# Designing a minibinder for a lactococcin 972 family bacteriocin

The target is a lactococcin 972 family bacteriocin from Arthrobacter.

Target sequence: MSFKKKFALLGLTAALSAGALAPAMAASMNVGGGVLEYGTNGSVAYSNYFHARMNHYSTVQANGANYSSGCTVANAWSFKSVTQIPGVSYQYFYNFC

Starting binder: MEFAIIKTPEGIEIIFPENENGGGMVAHIPNSKMSKKTAKRMERKFRRFAKRSNLSDEELFQRMVRAVERSRDDDDFDF

Folding the sequences together gives this model.
């Protein structure tokens, strides 16, 4: 029973409610009519957003500097990540375009 | 404007969801010393502050983030 697929899906599917996910800093939240997946994992800080009906993008803000995905069509995920650096404060944004 | 401050085992989540034509903003502040009670009181006080301010949503969000990052587990908040 060595399905890494099953293990990865469990982590993703367990993030149905805001701030309830136990794994380090990773969360999933229903916001703005879409789904925001965000946080840090020891390697990257990320902000990923899905919206079924609106074009959108997502941003990671690191120490006040913004790093954004491109404008992503409706019914697709936008992705943005930056290298995680100890001591850096991160904020996560989603927007429409 | 809607927002929430949520105490979790991992820290504090700050959520400024924007409906309709605006985007939203989320922060996670790890290792906060703020208790759940203090987070609720801060949320209540910040709501009063936000009502009387003319600040943008983004400025309000940054004020909340800073307040949580600097907060002790008491009622002495500086927004």
């Amino acid at each position: 029973m060595s399905f890494k697929k099953k293990f990865a899906l469990l982590g993703l599917t367990a993030a149905l409610s805001a701030g309830a996910l136990a794994p380090a800093m990773a969360a999933s939240m229903n916001v703005g009519g879409g789904v925001l997946e965000y946080g840090t994992n020891g390697s990257v800080a990320y902000s990923n957003y899905f919206h079924a009906r609106m074009n959108h993008y997502s941003t990671v803000q690191a120490n006040g500097a913004n790093y954004s995905s491109g404008c992503t069509v409706a019914n697709a995920w936008s992705f943005k990540s930056v290298t995680q650096i100890p001591g850096v404060s991160y904020q996560y944004f989603y927007n429409f375009c | 404007m809607e927002f929430a401050i949520i105490k979790t085992p991992e820290g504090i989540e700050i959520i400024f969801p924007e409906n309709e034509n605006g985007g939203g903003m989320v922060a996670h502040i790890p290792n906060s010393k703020m208790s759940k009670k203090t987070a609720k009181r801060m949320e209540r006080k910040f709501r009063r502050f936000a009502k009387r301010s003319n600040l943008s949503d983004e400025e309000l969000f940054q004020r909340m983030v800073r307040a949580v990052e600097r907060s002790r587990d008491d009622d002495d908040f500086d927004f």

Every structure and effect on binding described here is a computed estimate, presumably a reasonable one, and none has been measured.

1. Problem: What does G23A, in a binder loop, do to the starting design, our first parent? Solution: Predicted affinity falls sharply. G23 only grazes target Y94, N95 and F96, yet with alanine the binder can no longer be placed reliably. Having no side chain, glycine may allow a bend or close approach that even a methyl group prevents. The parent is kept.

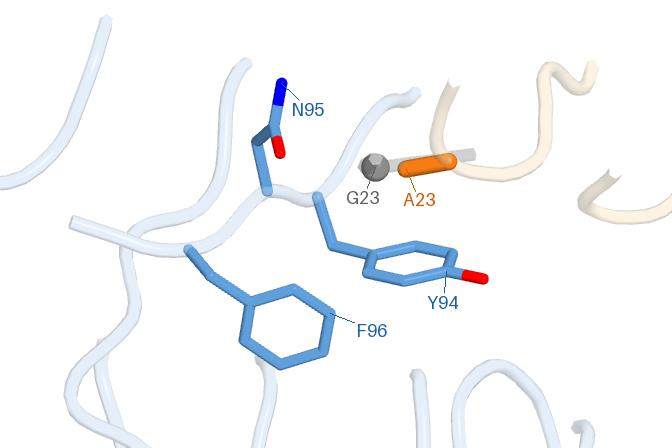
G23A beside target Y94, N95 and F96, with the old side chain in gray, the new one in orange and target residues in blue. These views use one predicted model apiece and draw its polar contacts as dashes; the discussion ignores those that don't recur across predictions.

2. Problem: How does G24Y+P30V, in the binder's third strand, compare with the parent? Solution: It underperforms badly in silico and is dropped. In the parent, G24 forms a backbone-to-backbone hydrogen bond with target Y94, and P30 rests on target M25. The variant has no dependable binding geometry. A bulky ring could obstruct the backbone pairing, but the two changes are not separated here.

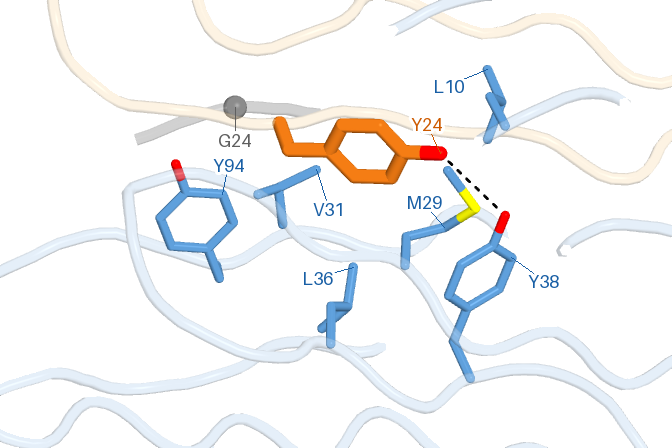
G24Y with target M29, V31, L36, Y38 and Y94.

3. Problem: What follows from V26H, also in the binder's third strand? Solution: The change is predicted to be damaging, so valine stays. V26 nestles against target M29, L36 and Y38 and pairs with the backbone of target Y92. Histidine keeps all this and adds a hydrogen bond to target Y38, while binder F61 reaches target F93. These gains may not repay the cost of burying a polar ring in a largely hydrophobic patch.

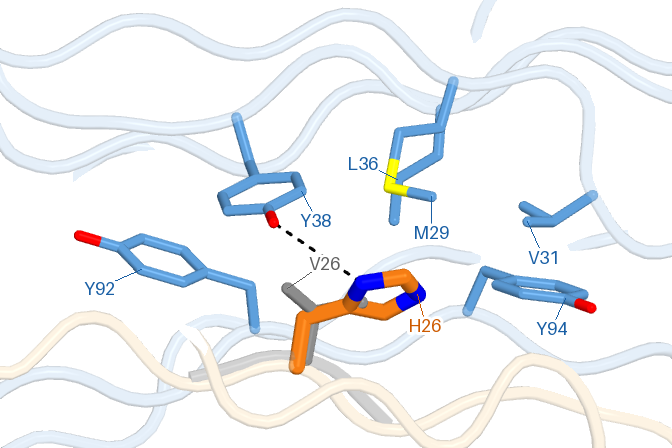
V26H with target M29, L36, Y38 and Y92.

4. Problem: How does E10Y+M25W, in a binder loop and the third strand, fare? Solution: Predicted affinity falls steeply, and the parent stands. Binder Y10 meets target L16, where glutamate had no lasting partner, and W25 lies against target F93 as methionine did. The binder shifts, and its Q62 gains a hydrogen bond to target Q91. The larger rings may force a poorer overall fit, though neither can be blamed alone.

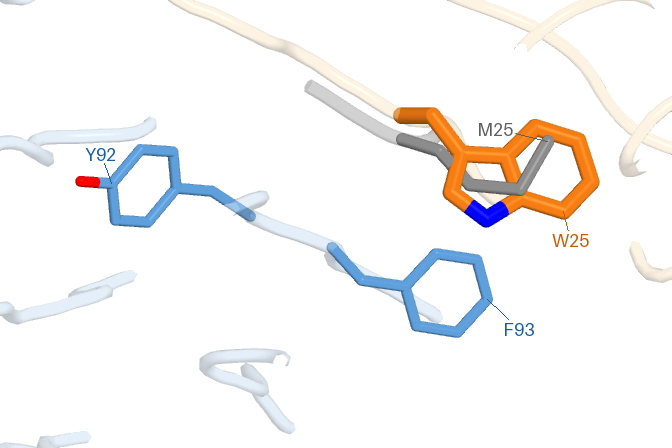
M25W with target Y92 and F93.

5. Problem: What is the effect of E13D, which shortens an acidic side chain in the binder's second strand? Solution: The variant underperforms in silico and is set aside. E13 hydrogen-bonds to target Y38, which aspartate scarcely reaches. The binder moves, its Q62 switches its hydrogen bond from target Q61 to target Q91, and its E69 loses the bond to target S89. With the charge unchanged, reach seems to be what matters.

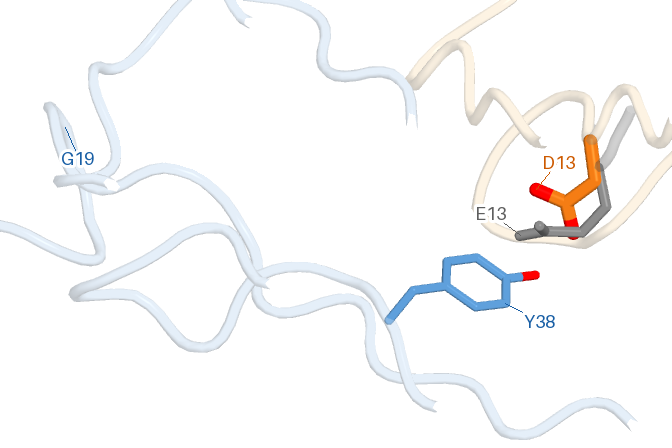
E13D with target G19 and Y38.

6. Problem: What happens with G23M, in the loop before the binder's third strand? Solution: It is predicted to be severely damaging and is not kept. Glycine's light touch on target Y94, N95 and F96 gives way to an uncertain placement of the whole binder. Small alanine and flexible methionine fare alike, suggesting that this loop needs glycine itself.

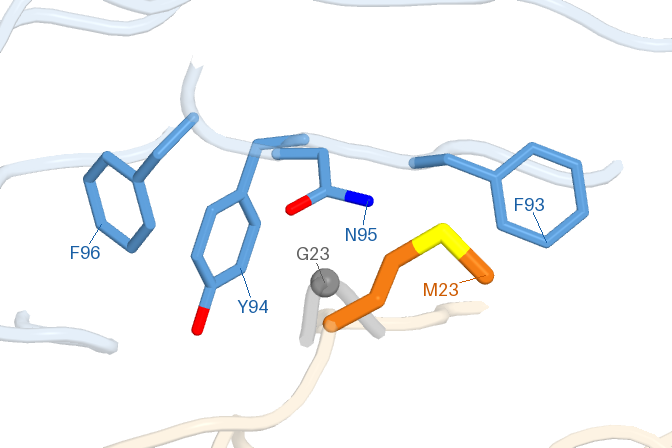
G23M with target F93, Y94, N95 and F96.

7. Problem: Where does E10L+G24Y, in a binder loop and the third strand, stand against the parent? Solution: Predicted affinity falls a long way, so the parent remains. E10 has no regular partner to lose, but G24 pairs with target Y94, and the variant yields no trustworthy complex. Suspicion falls on G24Y, shared with variant 2, although neither variant tests it alone.

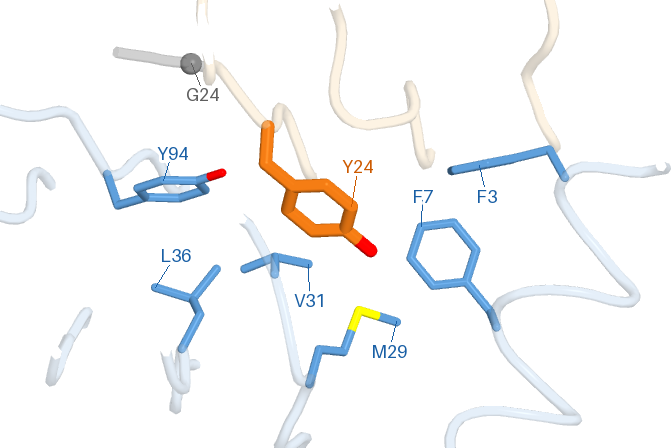
G24Y with target F3, F7, M29, V31, L36 and Y94.

8. Problem: What comes of G24A+E58K, in the binder's third strand and second helix? Solution: The pair is predicted to be damaging and is discarded. A24 presses against target V31 and Y94 but lacks glycine's backbone bond, and K58 gives up glutamate's faint contact with target Q61 and F93. The binder slides, gaining contacts that include a bond from its G22 backbone to target Y94, while its V26 leaves target M29 and its Q62 leaves target Q61. Even a methyl group may disturb the strand pairing.

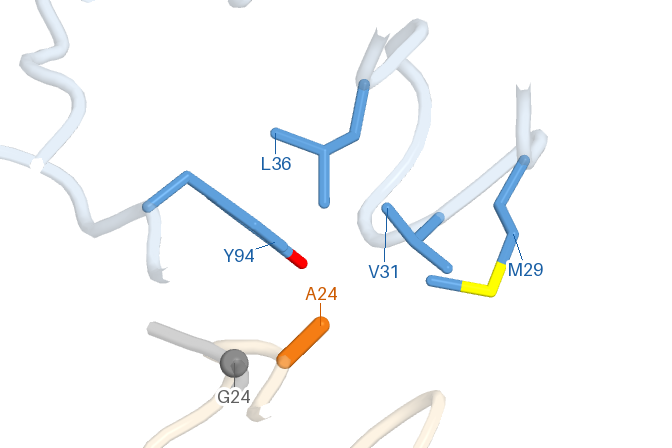
G24A with target M29, V31, L36 and Y94.

9. Problem: How does the binder respond to G24P alone, in its third strand? Solution: Predicted affinity falls heavily, and glycine stays. Proline sits against target M29, V31 and Y94, but the backbone bond to Y94 disappears. The displaced binder gains hydrogen bonds from its E18 to target G32 and Y94, while its V26 and Q62 suffer the same losses as in variant 8. Proline is rigid and has no amide hydrogen, which probably makes it a poor partner for strand pairing.

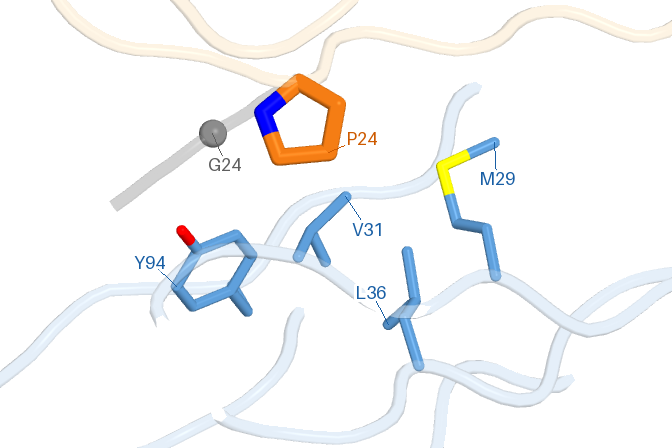
G24P with target M29, V31, L36 and Y94.

10. Problem: What do the neighbouring changes G24A+M25K do in the binder's third strand? Solution: The variant underperforms by a wide margin in silico and is rejected. A24 trades the backbone bond to target Y94 for contact with target V31, while lysine, like methionine, lies on target F93. The binder settles differently, making some new contacts but parting its I15 from target M29 and its Q62 from target Q61. A charge beside the aromatic ring may add to the cost of the lost pairing.

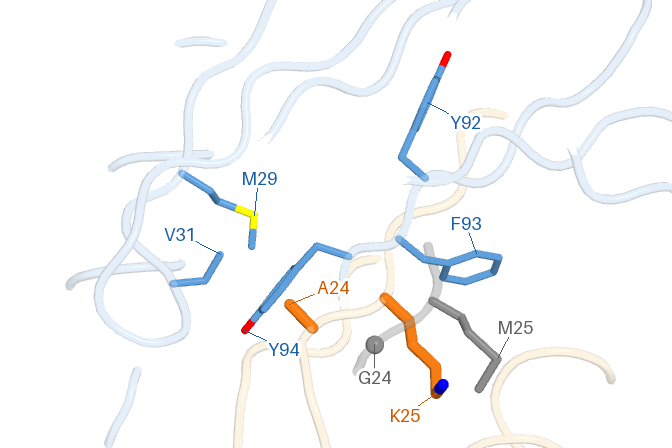
G24A+M25K with target M29, V31, Y92, F93 and Y94.

11. Problem: How does P30A+Q62M, in the binder's third strand and second helix, turn out? Solution: It is predicted to be tolerated, roughly matching the parent, which is retained. A30 loses proline's contact with target M25, and M62 replaces a hydrogen bond to target Q61 with packing against target Q91. Either the old contacts contribute little, or the losses and gain cancel.

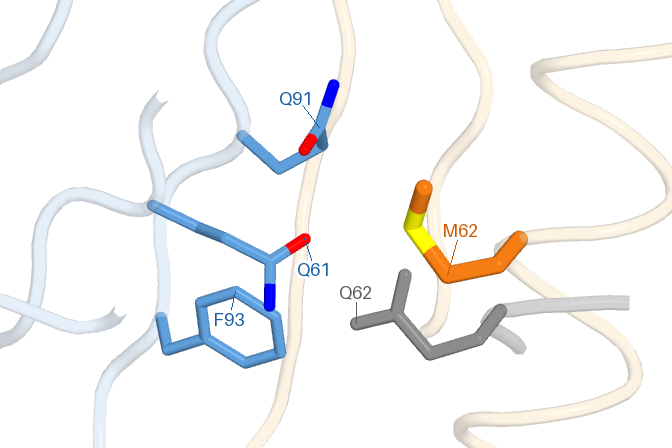
Q62M with target Q61, Q91 and F93.

12. Problem: What results from E20T+M25L, in a binder loop and the third strand? Solution: Predicted affinity falls drastically, and neither change is kept. In the parent, E20 has no persistent partner and M25 leans on target F93. The variant cannot be positioned with any certainty. Branched leucine may fit that ring less well than methionine, but an effect of threonine on the loop is also possible.

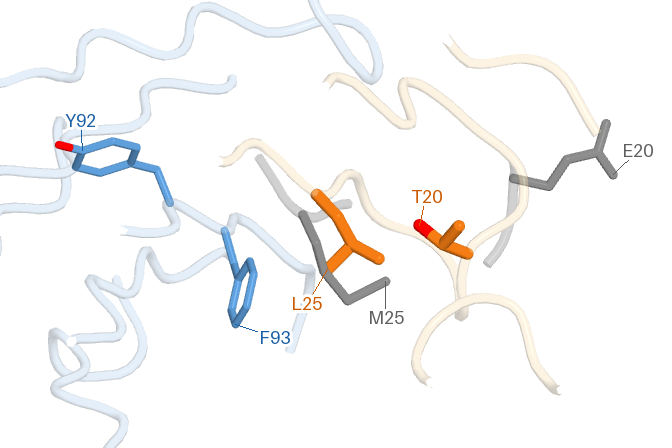
E20T+M25L with target Y92 and F93.

13. Problem: How does P17V+V26S, in a binder loop and the third strand, perform? Solution: It is predicted to be highly damaging, leaving the parent in place. P17 only brushes target V31 and Y94, whereas V26 covers target M29, L36 and Y38. No convincing complex emerges for the variant. Small, polar serine probably serves that patch poorly, and removing proline may also loosen the loop.

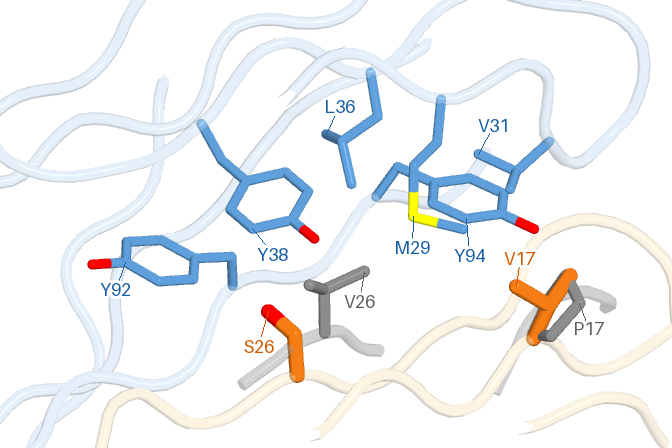
P17V+V26S with target M29, V31, L36, Y38, Y92 and Y94.

14. Problem: What about E2D+K36E, near the binder's N-terminus and in its first helix? Solution: Predicted affinity rises, and this variant becomes the parent. Neither position holds a lasting contact with the target before or after, although binder P17 now meets target K6. The contacts do not readily explain the gain, which may be an indirect effect of charge or folding.

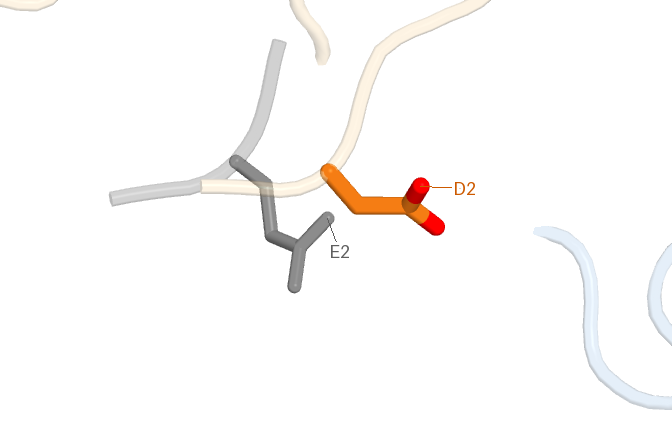
E2D, with no target residue near enough to draw.

15. Problem: What does G23N+M25W, in a binder loop and the third strand, do to the new parent? Solution: The variant greatly underperforms in silico and is dropped. In this parent, the G23 backbone hydrogen-bonds to target N95 and M25 rests on target F93. After the changes, the binder's placement is unresolved. Asparagine can often adopt glycine-like turns, but the result fits the earlier losses at position 23. M25W may share the blame.

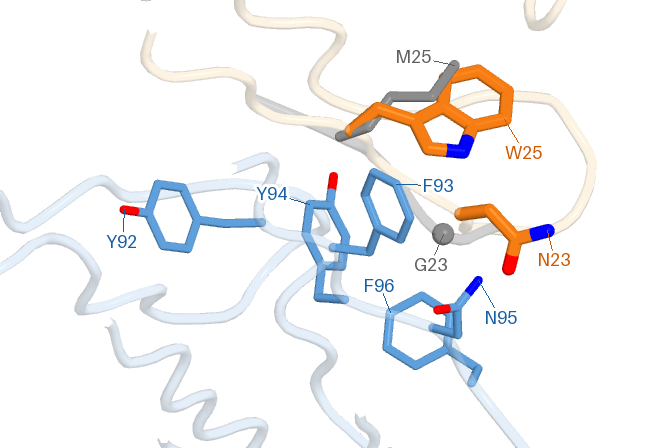
G23N+M25W with target Y92, F93, Y94, N95 and F96.

16. Problem: What is the outcome of I15E+F61M, in the binder's second strand and second helix? Solution: Predicted affinity falls far below that of the parent, which stays. I15 touches target F7 and M29, and glutamate keeps only M29. M61 still meets target Q91, as phenylalanine did. Despite some gains elsewhere, binder A4, T8 and E10 lose target F7, L12 and A14, respectively. A charge beside this hydrophobic stretch is a plausible cause, though F61M may contribute.

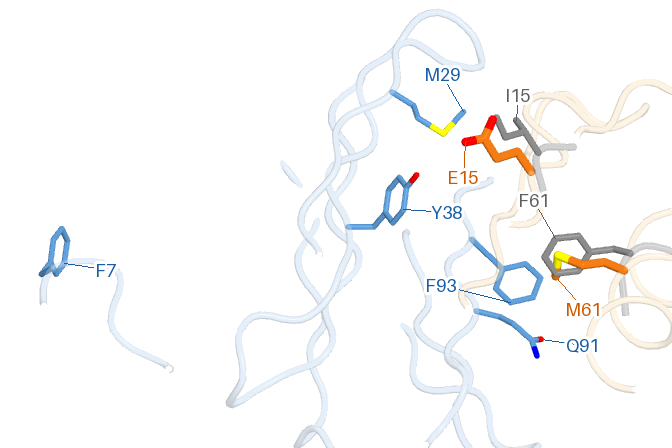
I15E+F61M with target F7, M29, Y38, Q91 and F93.

17. Problem: How does I12V, which trims a side chain in the binder's second strand, compare? Solution: It is predicted to be advantageous and is carried forward. Neither isoleucine nor valine contacts the target consistently. However, binder E13, V26 and F61 gain packing against target Y38, Y92 and F93, respectively, while binder T8 leaves target L12 and binder P17 leaves target K6. The smaller residue may let the binder settle more closely onto those aromatic rings.

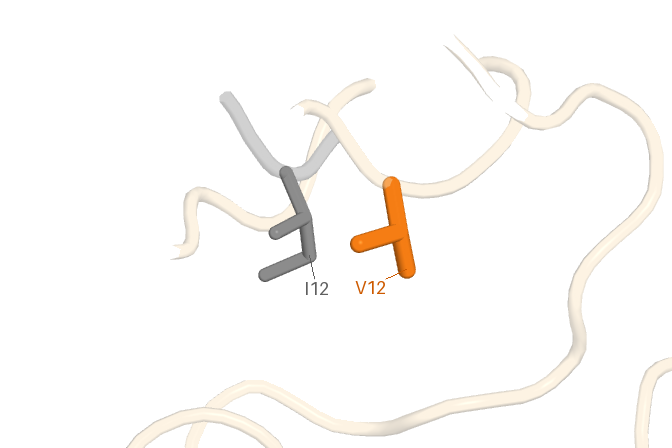
I12V, with no target residue close enough to show.

The best design overall is E2D+I12V+K36E. It far outperforms the starting binder in silico and has a confidently predicted interface, although none of its changed residues steadily touches the target.

Final binder: MDFAIIKTPEGVEIIFPENENGGGMVAHIPNSKMSEKTAKRMERKFRRFAKRSNLSDEELFQRMVRAVERSRDDDDFDF

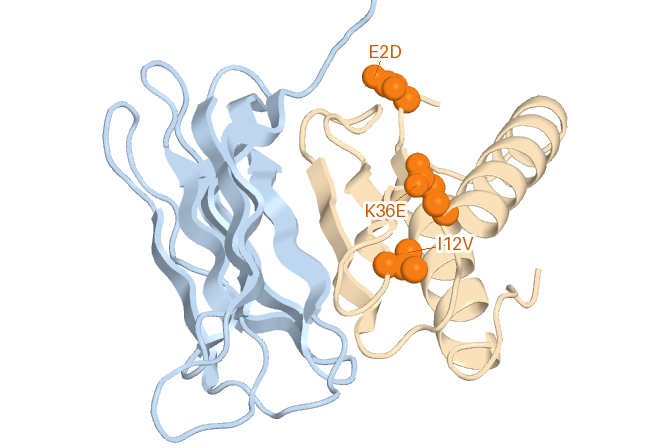
The whole final complex, with the target in pale blue, the binder in pale orange and side chains that differ from the start as orange spheres.

Against this target, the predictions favor a binder whose third strand pairs backbone to backbone with a target strand, with binder G24, V26 and H28 bonded to target Y94, Y92 and Y90. They favor glycine at binder positions 23 and 24, a compact hydrophobic residue such as valine at 26, and glutamate at 13, long enough to reach target Y38. Hydrophobic binder I15 against target F7 and M29, and flexible binder M25 against target F93, also appear preferred, though that evidence comes from paired changes.

The binder's second helix adds modelled support, with F61 against target Q91 and F93, and Q62 and E69 hydrogen-bonded to target Q91 and S89. Binder positions 30 and 62 seem more forgiving. The predictions argue against replacing either glycine, shortening binder E13, or putting polar groups on the hydrophobic patch around target M29. They favor leaving this central interface intact and making modest changes away from it.